Scientist: The target is a phospholipase D-like domain-containing protein from Natrialbaceae.

Target sequence: MARTFSIHSDHIASFLGTAFLNADRVVIVSPWVSDITVQFPETDQLSHRELQLSEAVRSFDVDVWFIVDPEQDDHNRLRRSALLPRVSDVAHIRAVENLHAKAIVTDQVLYQGSANVTYRGLNVNIELCDIRENEHGSAKDFLEERLQIQF

Starting minibinder: MSKVYYVALLRKKETGEKLLVAGINEGDKTIVVIINKEGEVEIEEYPRLTKEELRKIIKEKYPDYEILAFKAIEDEQDFEFHVYLYSPLLR

Here is the predicted structure of the unmutated complex.
């Protein structure tokens, strides 16, 4: 069933928590990223209900990719992300020119919408945010077929 | 009595096979629905359960599973969101 479920942008943090607990791969497509708080349900895997994104990336056996604007990954730029240096040893980081899409993609489910994975995207801005099943069958196929980003 | 929903995602420790558990407190009863990866449904009825009581039942009935996620939810739309988010994960 390929239904889209509309969510408030603050539910993105819960979507990420579920993804870290369940997915083999999490691809975060967001021109701008920051070290936001990830929300977890009660789980046998974790005694805490919150982790910073940088902590979550290190805490789970999940293949994590960040696809970002070039300025986020360039240490010579004023708008460099503080998050990416904290995770560059354990996550894959790829800069993509002309990136405006925002998505968090797993093989089974995805978020897509207007909100970056940043404090402002989750908590401040007025955003449109949708969750749906990944009908492409994999995160790789979504990126290549929907976004034309070679993965 | 107010409506309380439960949603849980379970994973079998040895195989990774998952189950979705949905619970609905309605009056003096709790209806528990268990769904596997094939979409097969088991329905059970209990006297009204708290979250802790349901956790205990899950642990007793599925001792070879770990709980990946377990939530008590009062808002029906939020319950639907979690069911929708967890259902594709069974595959």
């Amino acid at each position: 069933m390929a239904r889209t479920f509309s969510i408030h942008s603050d539910h993105i943090a819960s979507f990420l928590g579920t993804a870290f607990l369940n997915a083999d791969r999490v691809v975060i497509v967001s021109p701008w990223v920051s070290d936001i708080t990830v929300q977890f349900p009660e789980t046998d895997q974790l005694s805490h209900r919150e982790l910073q994104l940088s902590e979550a990336v290190r805490s789970f056996d999940v293949d994590v990719w960040f696809i970002v604007d070039p300025e986020q990954d360039d240490h010579n730029r004023l708008r460099r992300s503080a998050l990416l240096p904290r995770v560059s040893d354990v996550a894959h980081i790829r800069a993509v020119e002309n990136l405006h899409a925002k998505a968090i993609v797993t093989d089974q489910v995805l978020y897509q919408g207007s909100a970056n994975v940043t404090y402002r995207g989750l908590n401040v801005n007025i955003e449109l945010c949708d969750i749906r099943e990944n009908e492409h069958g994999s995160a790789k196929d979504f990126l290549e077929e929907r976004l034309q980003i070679q993965f | 009595m107010s409506k309380v929903y439960y949603v849980a995602l379970l994973r079998k420790k040895e195989t990774g096979e998952k189950l979705l558990v949905a619970g609905i407190n309605e009056g003096d009863k709790t209806i528990v629905v268990i769904i596997n990866k094939e979409g097969e449904v088991e329905i059970e009825e209990y006297p009204r359960l708290t979250k802790e009581e349901l956790r205990k039942i899950i642990k007793e009935k599925y001792p070879d599973y770990e709980i990946l996620a377990f939530k008590a939810i009062e808002d029906e739309q939020d319950f639907e969101f979690h069911v929708y988010l967890y259902s594709p994960l069974l595959r």

All structures here are computer models, and the binding effects are predicted from them rather than measured.

Does Glu80Asp in the binder favour binding or disfavour it?

Colleague: Favours it, by prediction, so this variant becomes the parent. Both side chains lie against the target's Phe5 from the binder's second helix. Aspartate keeps the charge and is one methylene shorter, which may suit the space, though the contacts show no clear cause.

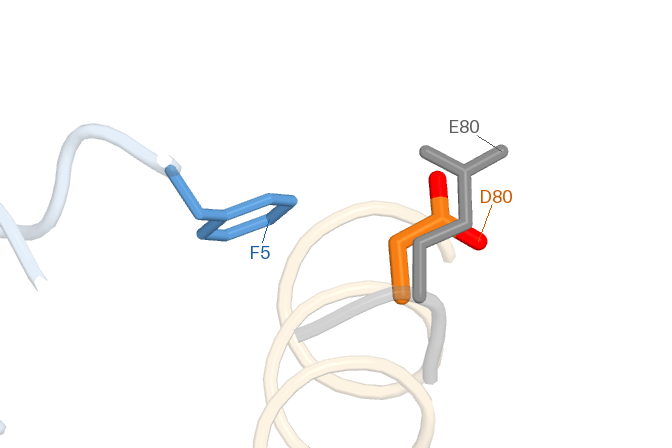
Glu80Asp is shown with the old side chain in gray, the new one in orange and target Phe5 in blue. Each close-up shows one of several predicted models, with close polar atoms joined by dashes; the text follows the consensus of the predictions, so the two can differ.

Scientist: True or false: the Arg55Glu variant would outperform the parent in binding the target.

Colleague: False, it is predicted to underperform badly. Arg55, on the binder's first helix, forms a salt bridge with target Glu42. Glutamate puts a negative charge there instead, probably turning attraction into repulsion. The bridge from binder Lys59 to target Asp44 also disappears.

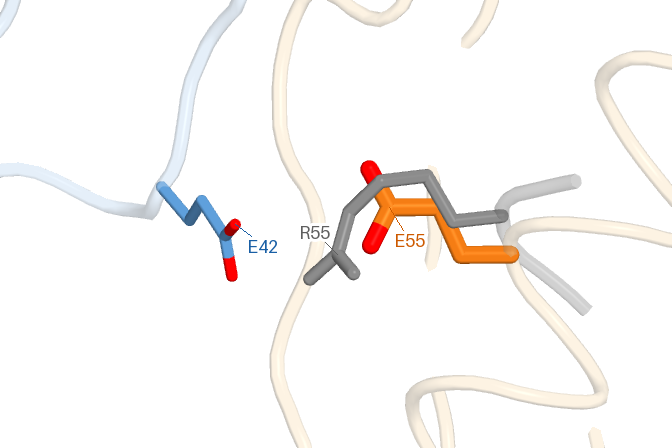
Arg55Glu is shown with target Glu42.

Scientist: Describe the binding consequence of the Arg55Asn variant.

Colleague: Decline, and a large one in the model. Asparagine loses the bridge to target Glu42 and finds no lasting contact. Since a neutral residue also fares poorly, the positive charge itself seems to matter.

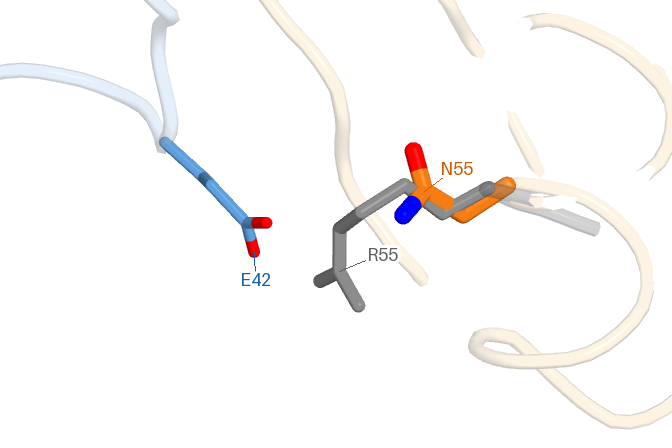
Arg55Asn is shown with target Glu42.

Scientist: Does Leu85Ile favour binding or disfavour it?

Colleague: Disfavours it, the prediction says. From the second helix, leucine rests on the target's Phe15, Thr18 and Ile131, whereas isoleucine reaches only Phe15. Branching nearer the backbone apparently fits this largely hydrophobic patch less well.

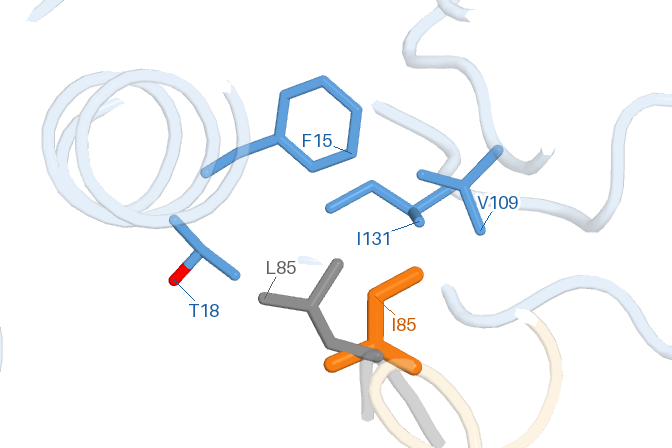
Leu85Ile is shown with target Phe15, Thr18, Val109 and Ile131.

Scientist: True or false: Leu68Ile would bind better than the parent.

Colleague: False, it is expected to bind worse. Leu68, on the binder's fifth strand, touches target Leu21 and Gln45. Isoleucine keeps the backbone hydrogen bond to target Thr43 but loses that packing, so leucine's shape seems important here too.

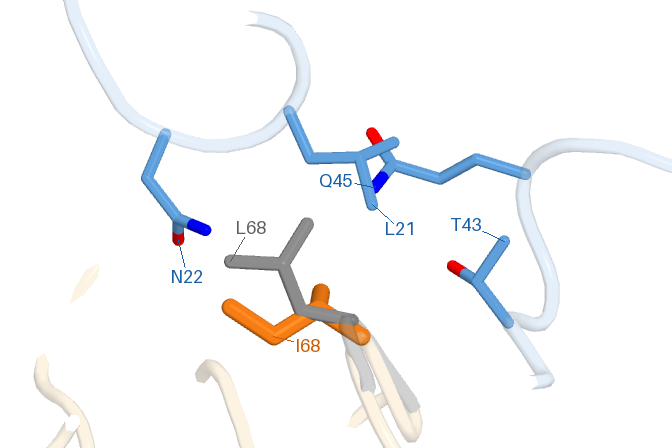
Leu68Ile is shown with target Leu21, Asn22, Thr43 and Gln45.

Scientist: What does Lys18Ala do to binding?

Colleague: Decline, predicted to be steep. Lysine reaches from the binder's second strand to hydrogen-bond with target Asn22. Alanine has neither the length nor the side-chain donor and makes no stable contact, which probably explains the loss.

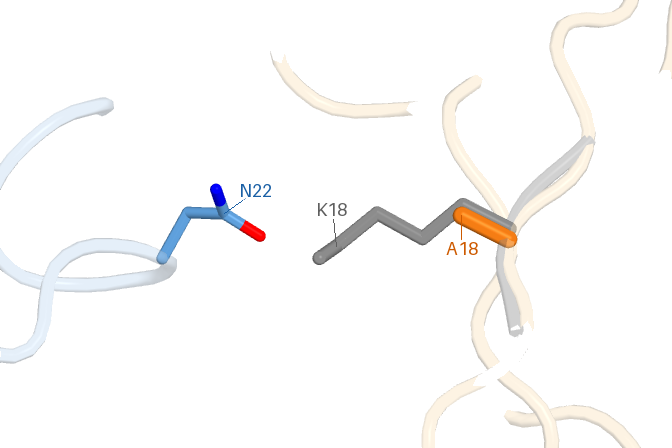
Lys18Ala is shown with target Asn22.

Scientist: Does Tyr86Trp help binding or hinder it?

Colleague: Hinders it, in the model. Either ring sits against target Thr18 from the second helix, so the contacts don't explain the difference. The larger indole may simply be harder to accommodate.

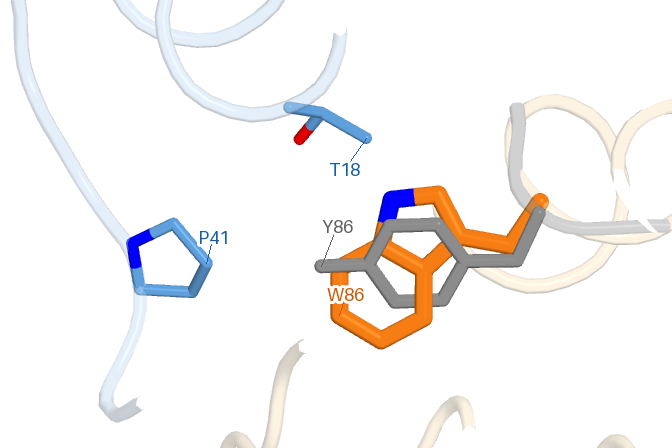
Tyr86Trp is shown with target Thr18 and Pro41.

Scientist: True or false: the Ala69Thr variant would outperform the parent.

Colleague: False, it is predicted to do far worse. Alanine on the fifth strand nestles against target Pro41. With threonine, the binder cannot be placed reliably, so its contacts are unknown. There may be too little room for a branched, polar side chain.

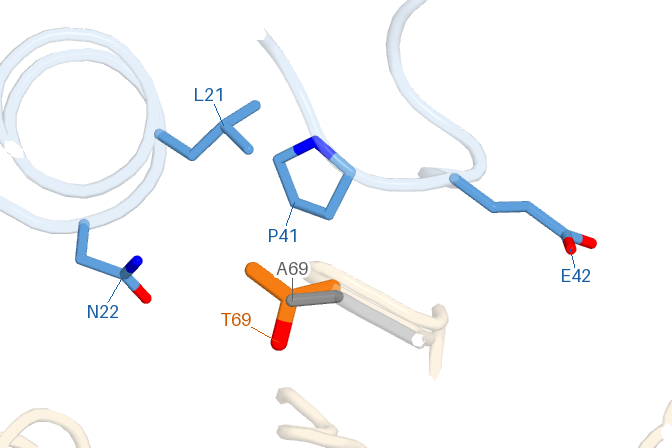
Ala69Thr is shown with target Leu21, Asn22, Pro41 and Glu42.

Scientist: Give me a verdict on the binding consequence of Tyr86Ala.

Colleague: Decline, computed to be large. Removing the ring ends its contact with target Thr18. Nearby, binder Tyr84, Leu85 and Pro88 lose touch with target Ile131, Thr18 and Val109, respectively. That suggests the tyrosine helps seat this whole stretch of helix.

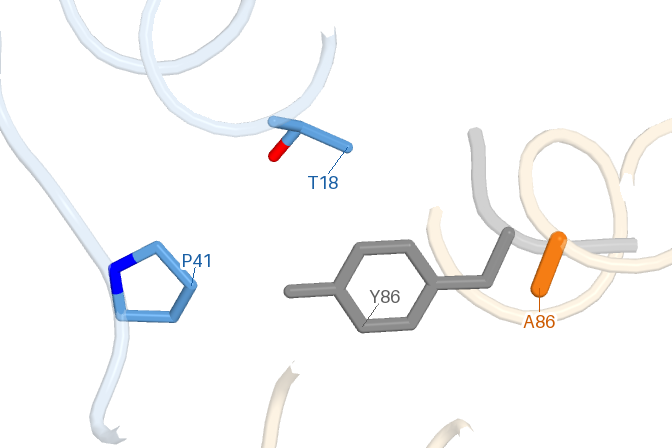
Tyr86Ala is shown with target Thr18 and Pro41.

Scientist: Does Tyr84Ser favour binding or disfavour it?

Colleague: Neither, it seems from the prediction, so the parent keeps tyrosine. That residue hydrogen-bonds to the backbone of target Arg3 and lies against Arg3, Phe5, Ile131 and Arg132, while serine retains only Phe5. New contacts might compensate: binder Asp78 hydrogen-bonds to target His11, and binder Phe81 meets target Ser14.

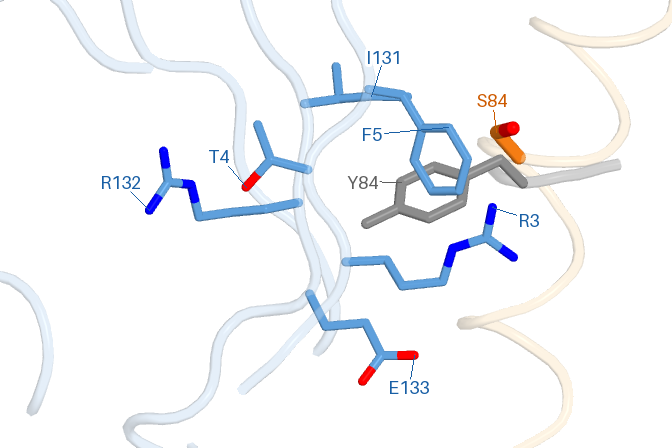
Tyr84Ser is shown with target Arg3, Phe5, Ile131 and Arg132.

Scientist: True or false: Ile67Glu would improve on the parent's binding.

Colleague: False, modelled binding is weaker. This fifth-strand position hydrogen-bonds to target Thr43 and Asp44 through its backbone, and glutamate preserves those bonds. However, it brings a negative charge close to Asp44, a likely source of the penalty.

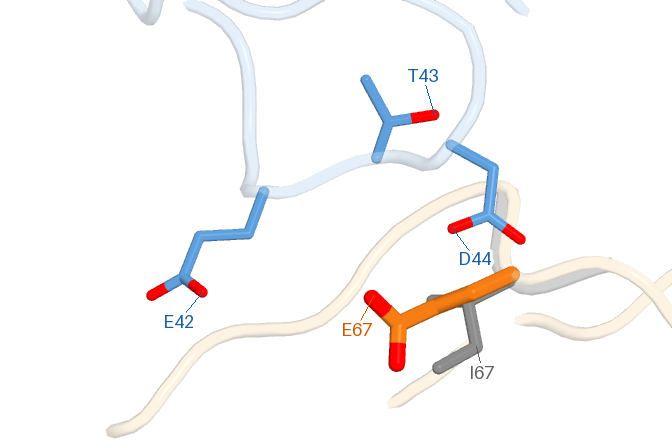
Ile67Glu is shown with target Glu42, Thr43 and Asp44.

Scientist: Describe the binding consequence of Arg55Lys.

Colleague: Improvement, as predicted, and it joins Glu80Asp in the parent. Lysine preserves arginine's salt bridge with target Glu42. Binder Lys51 now also leans on that glutamate, and binder Asp78 and Phe81 gain target His11 and Ser14, although binder Lys59 loses its bridge to target Asp44. The His11 and Ser14 contacts also appear in poorer variants, so a better fit around Glu42 is the more plausible explanation.

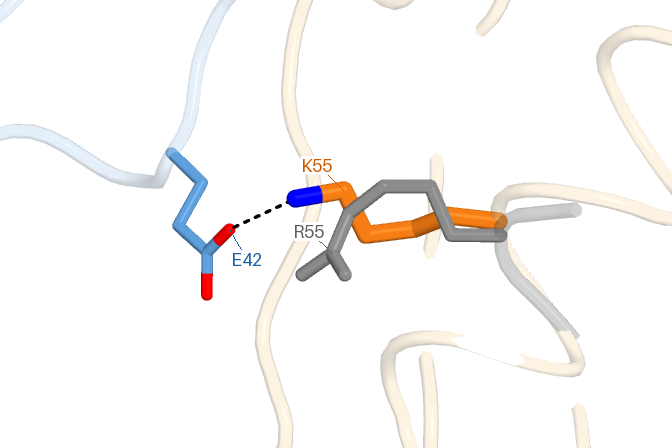
Arg55Lys is shown with target Glu42.

Scientist: Does Pro88Lys favour binding or disfavour it?

Colleague: Favours it, according to the model, and it is carried into the parent. Proline touches target Val109 and Glu133. Lysine stays against Val109 and forms a salt bridge with Glu133, while binder Phe81 and Leu85 gain target Phe15 and Val109, respectively. A hydrocarbon stem with a charged tip seems to suit a spot where hydrophobic surface meets an acid. Replacing proline may also relax the helix.

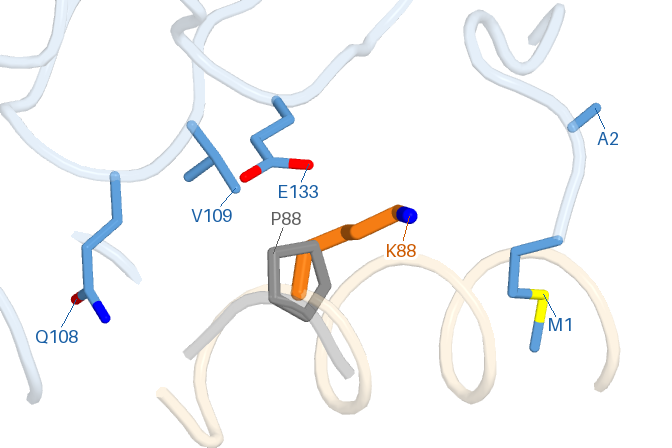
Pro88Lys is shown with target Gln108, Val109 and Glu133.

Scientist: True or false: the Tyr86Lys variant would outperform this parent.

Colleague: False, its predicted binding is much poorer. Lysine only grazes target Thr18, where tyrosine sits against it, and binder Leu68 loses target Leu21. A flexible, charged chain is apparently a poor stand-in for the ring.

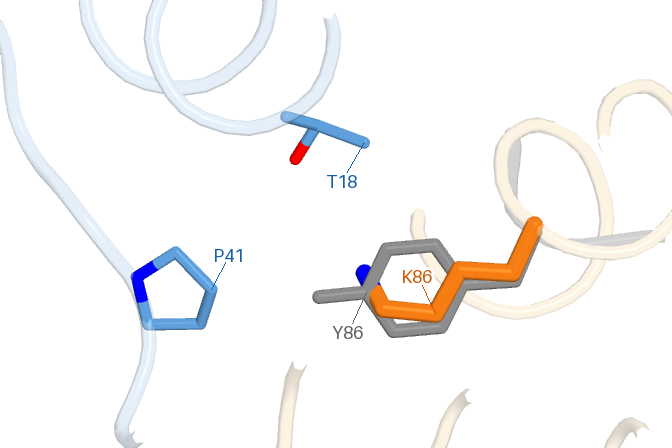
Tyr86Lys is shown with target Thr18 and Pro41.

Scientist: What is the effect of Lys71Val on binding?

Colleague: None, or close to it in the prediction, so the parent stays. Both residues touch target Pro41 from the fifth strand, though binder Phe70 no longer rests on target Glu42. The positive charge seems dispensable here.

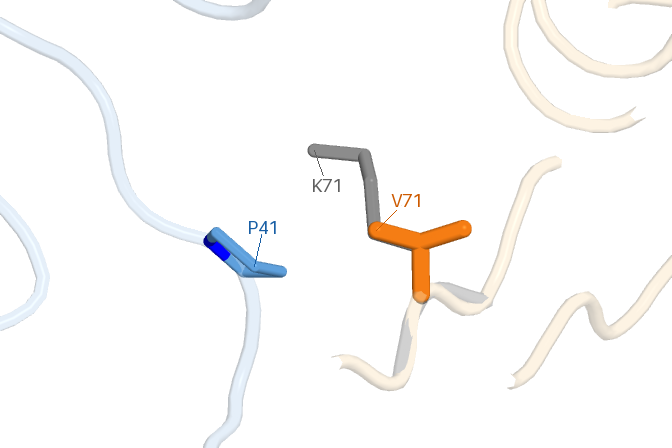
Lys71Val is shown with target Pro41.

Scientist: Does Leu68Val help binding or hinder it?

Colleague: Hinders it, by prediction. In the current parent, leucine contacts target Leu21 and Asn22. Valine holds only the backbone bond to target Thr43, and binder Leu85 loses target Ile131. Like isoleucine, it branches early and seems to lack the reach.

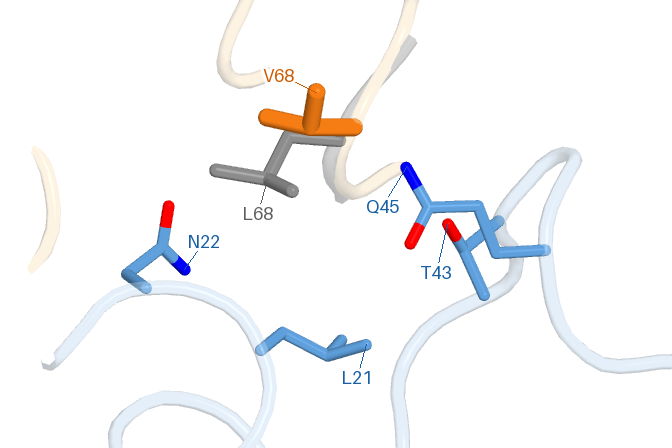
Leu68Val is shown with target Leu21, Asn22, Thr43 and Gln45.

Scientist: True or false: Gln77Gly would bind better than the parent.

Colleague: False, the two are expected roughly to tie, and glutamine stays. Glycine gives up a hydrogen bond from the second helix to target His8, while binder Lys88 picks up target Met1. That bond may contribute little, or its loss may be offset.

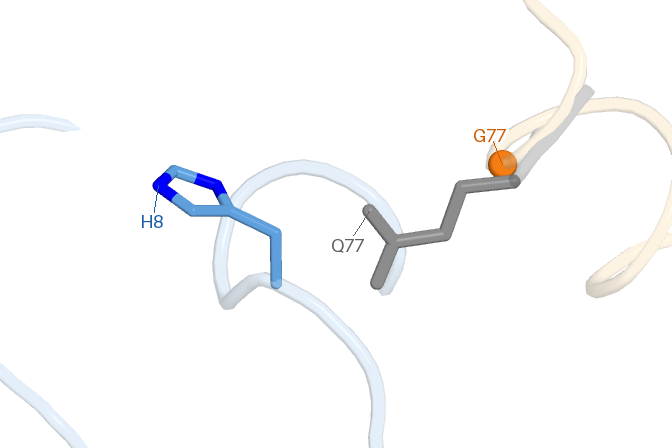
Gln77Gly is shown with target His8.

Scientist: Sum up the binding consequence of Leu68Asn.

Colleague: Decline, in the model. Asparagine keeps the backbone bond to target Thr43 and trades leucine's packing for hydrogen bonds to target Asn22 and the backbone of Leu21. Binder Phe81 also loses target Ser14 and Phe15. The new bonds probably cannot repay the lost packing and the cost of stripping water from an amide.

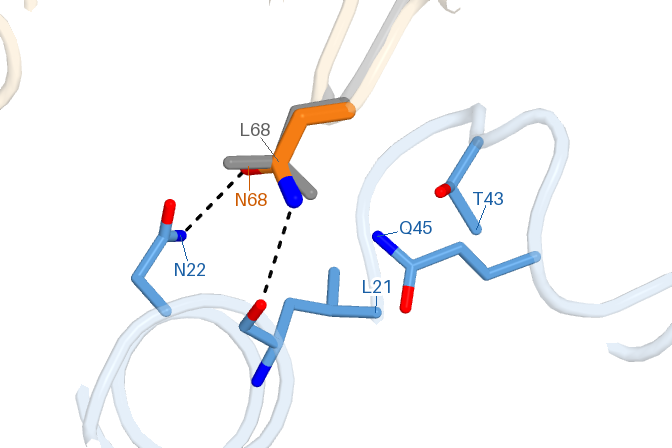
Leu68Asn is shown with target Leu21, Asn22, Thr43 and Gln45.

Scientist: Which design comes out best overall?

Colleague: Glu80Asp+Arg55Lys+Pro88Lys, which is predicted to bind far better than the starting design and has a confidently modelled interface.

Its sequence: MSKVYYVALLRKKETGEKLLVAGINEGDKTIVVIINKEGEVEIEEYPRLTKEELKKIIKEKYPDYEILAFKAIEDEQDFDFHVYLYSKLLR

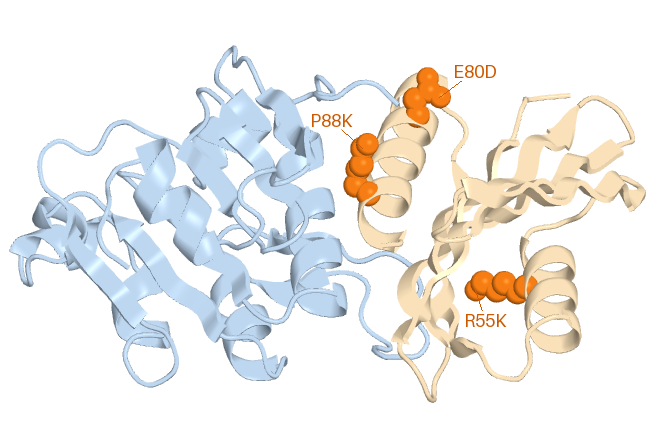
The final complex is shown with the target in pale blue, the binder in pale orange and the side chains of Glu80Asp+Arg55Lys+Pro88Lys as orange spheres.

Scientist: What does this target want from a binder?

Colleague: The predictions favour a strand that pairs through its backbone with target Glu42 to Asp44, supported by a positive residue at binder position 55, preferably lysine. Along that strand they favour leucine at 68 and a small alanine at 69, with binder Lys18 reaching target Asn22.

They also favour a helix that lays binder Phe81 and Leu85 over the hydrophobic surface around target Phe15 and Ile131, although position 81 is untested. On that helix, the preferred residues are aspartate at 80, tyrosine at 86 and lysine at 88, facing target Glu133. Binder positions 71, 77 and 84 each tolerate the substitution tried.

The predictions argue against acids at binder positions 55 and 67, removing the charge at 55 or the donor at 18, and threonine at 69. They also disfavour early-branching residues at 68 or 85, asparagine at 68, and tryptophan, alanine or lysine at 86. At these packing positions, shape appears to matter as much as hydrophobicity.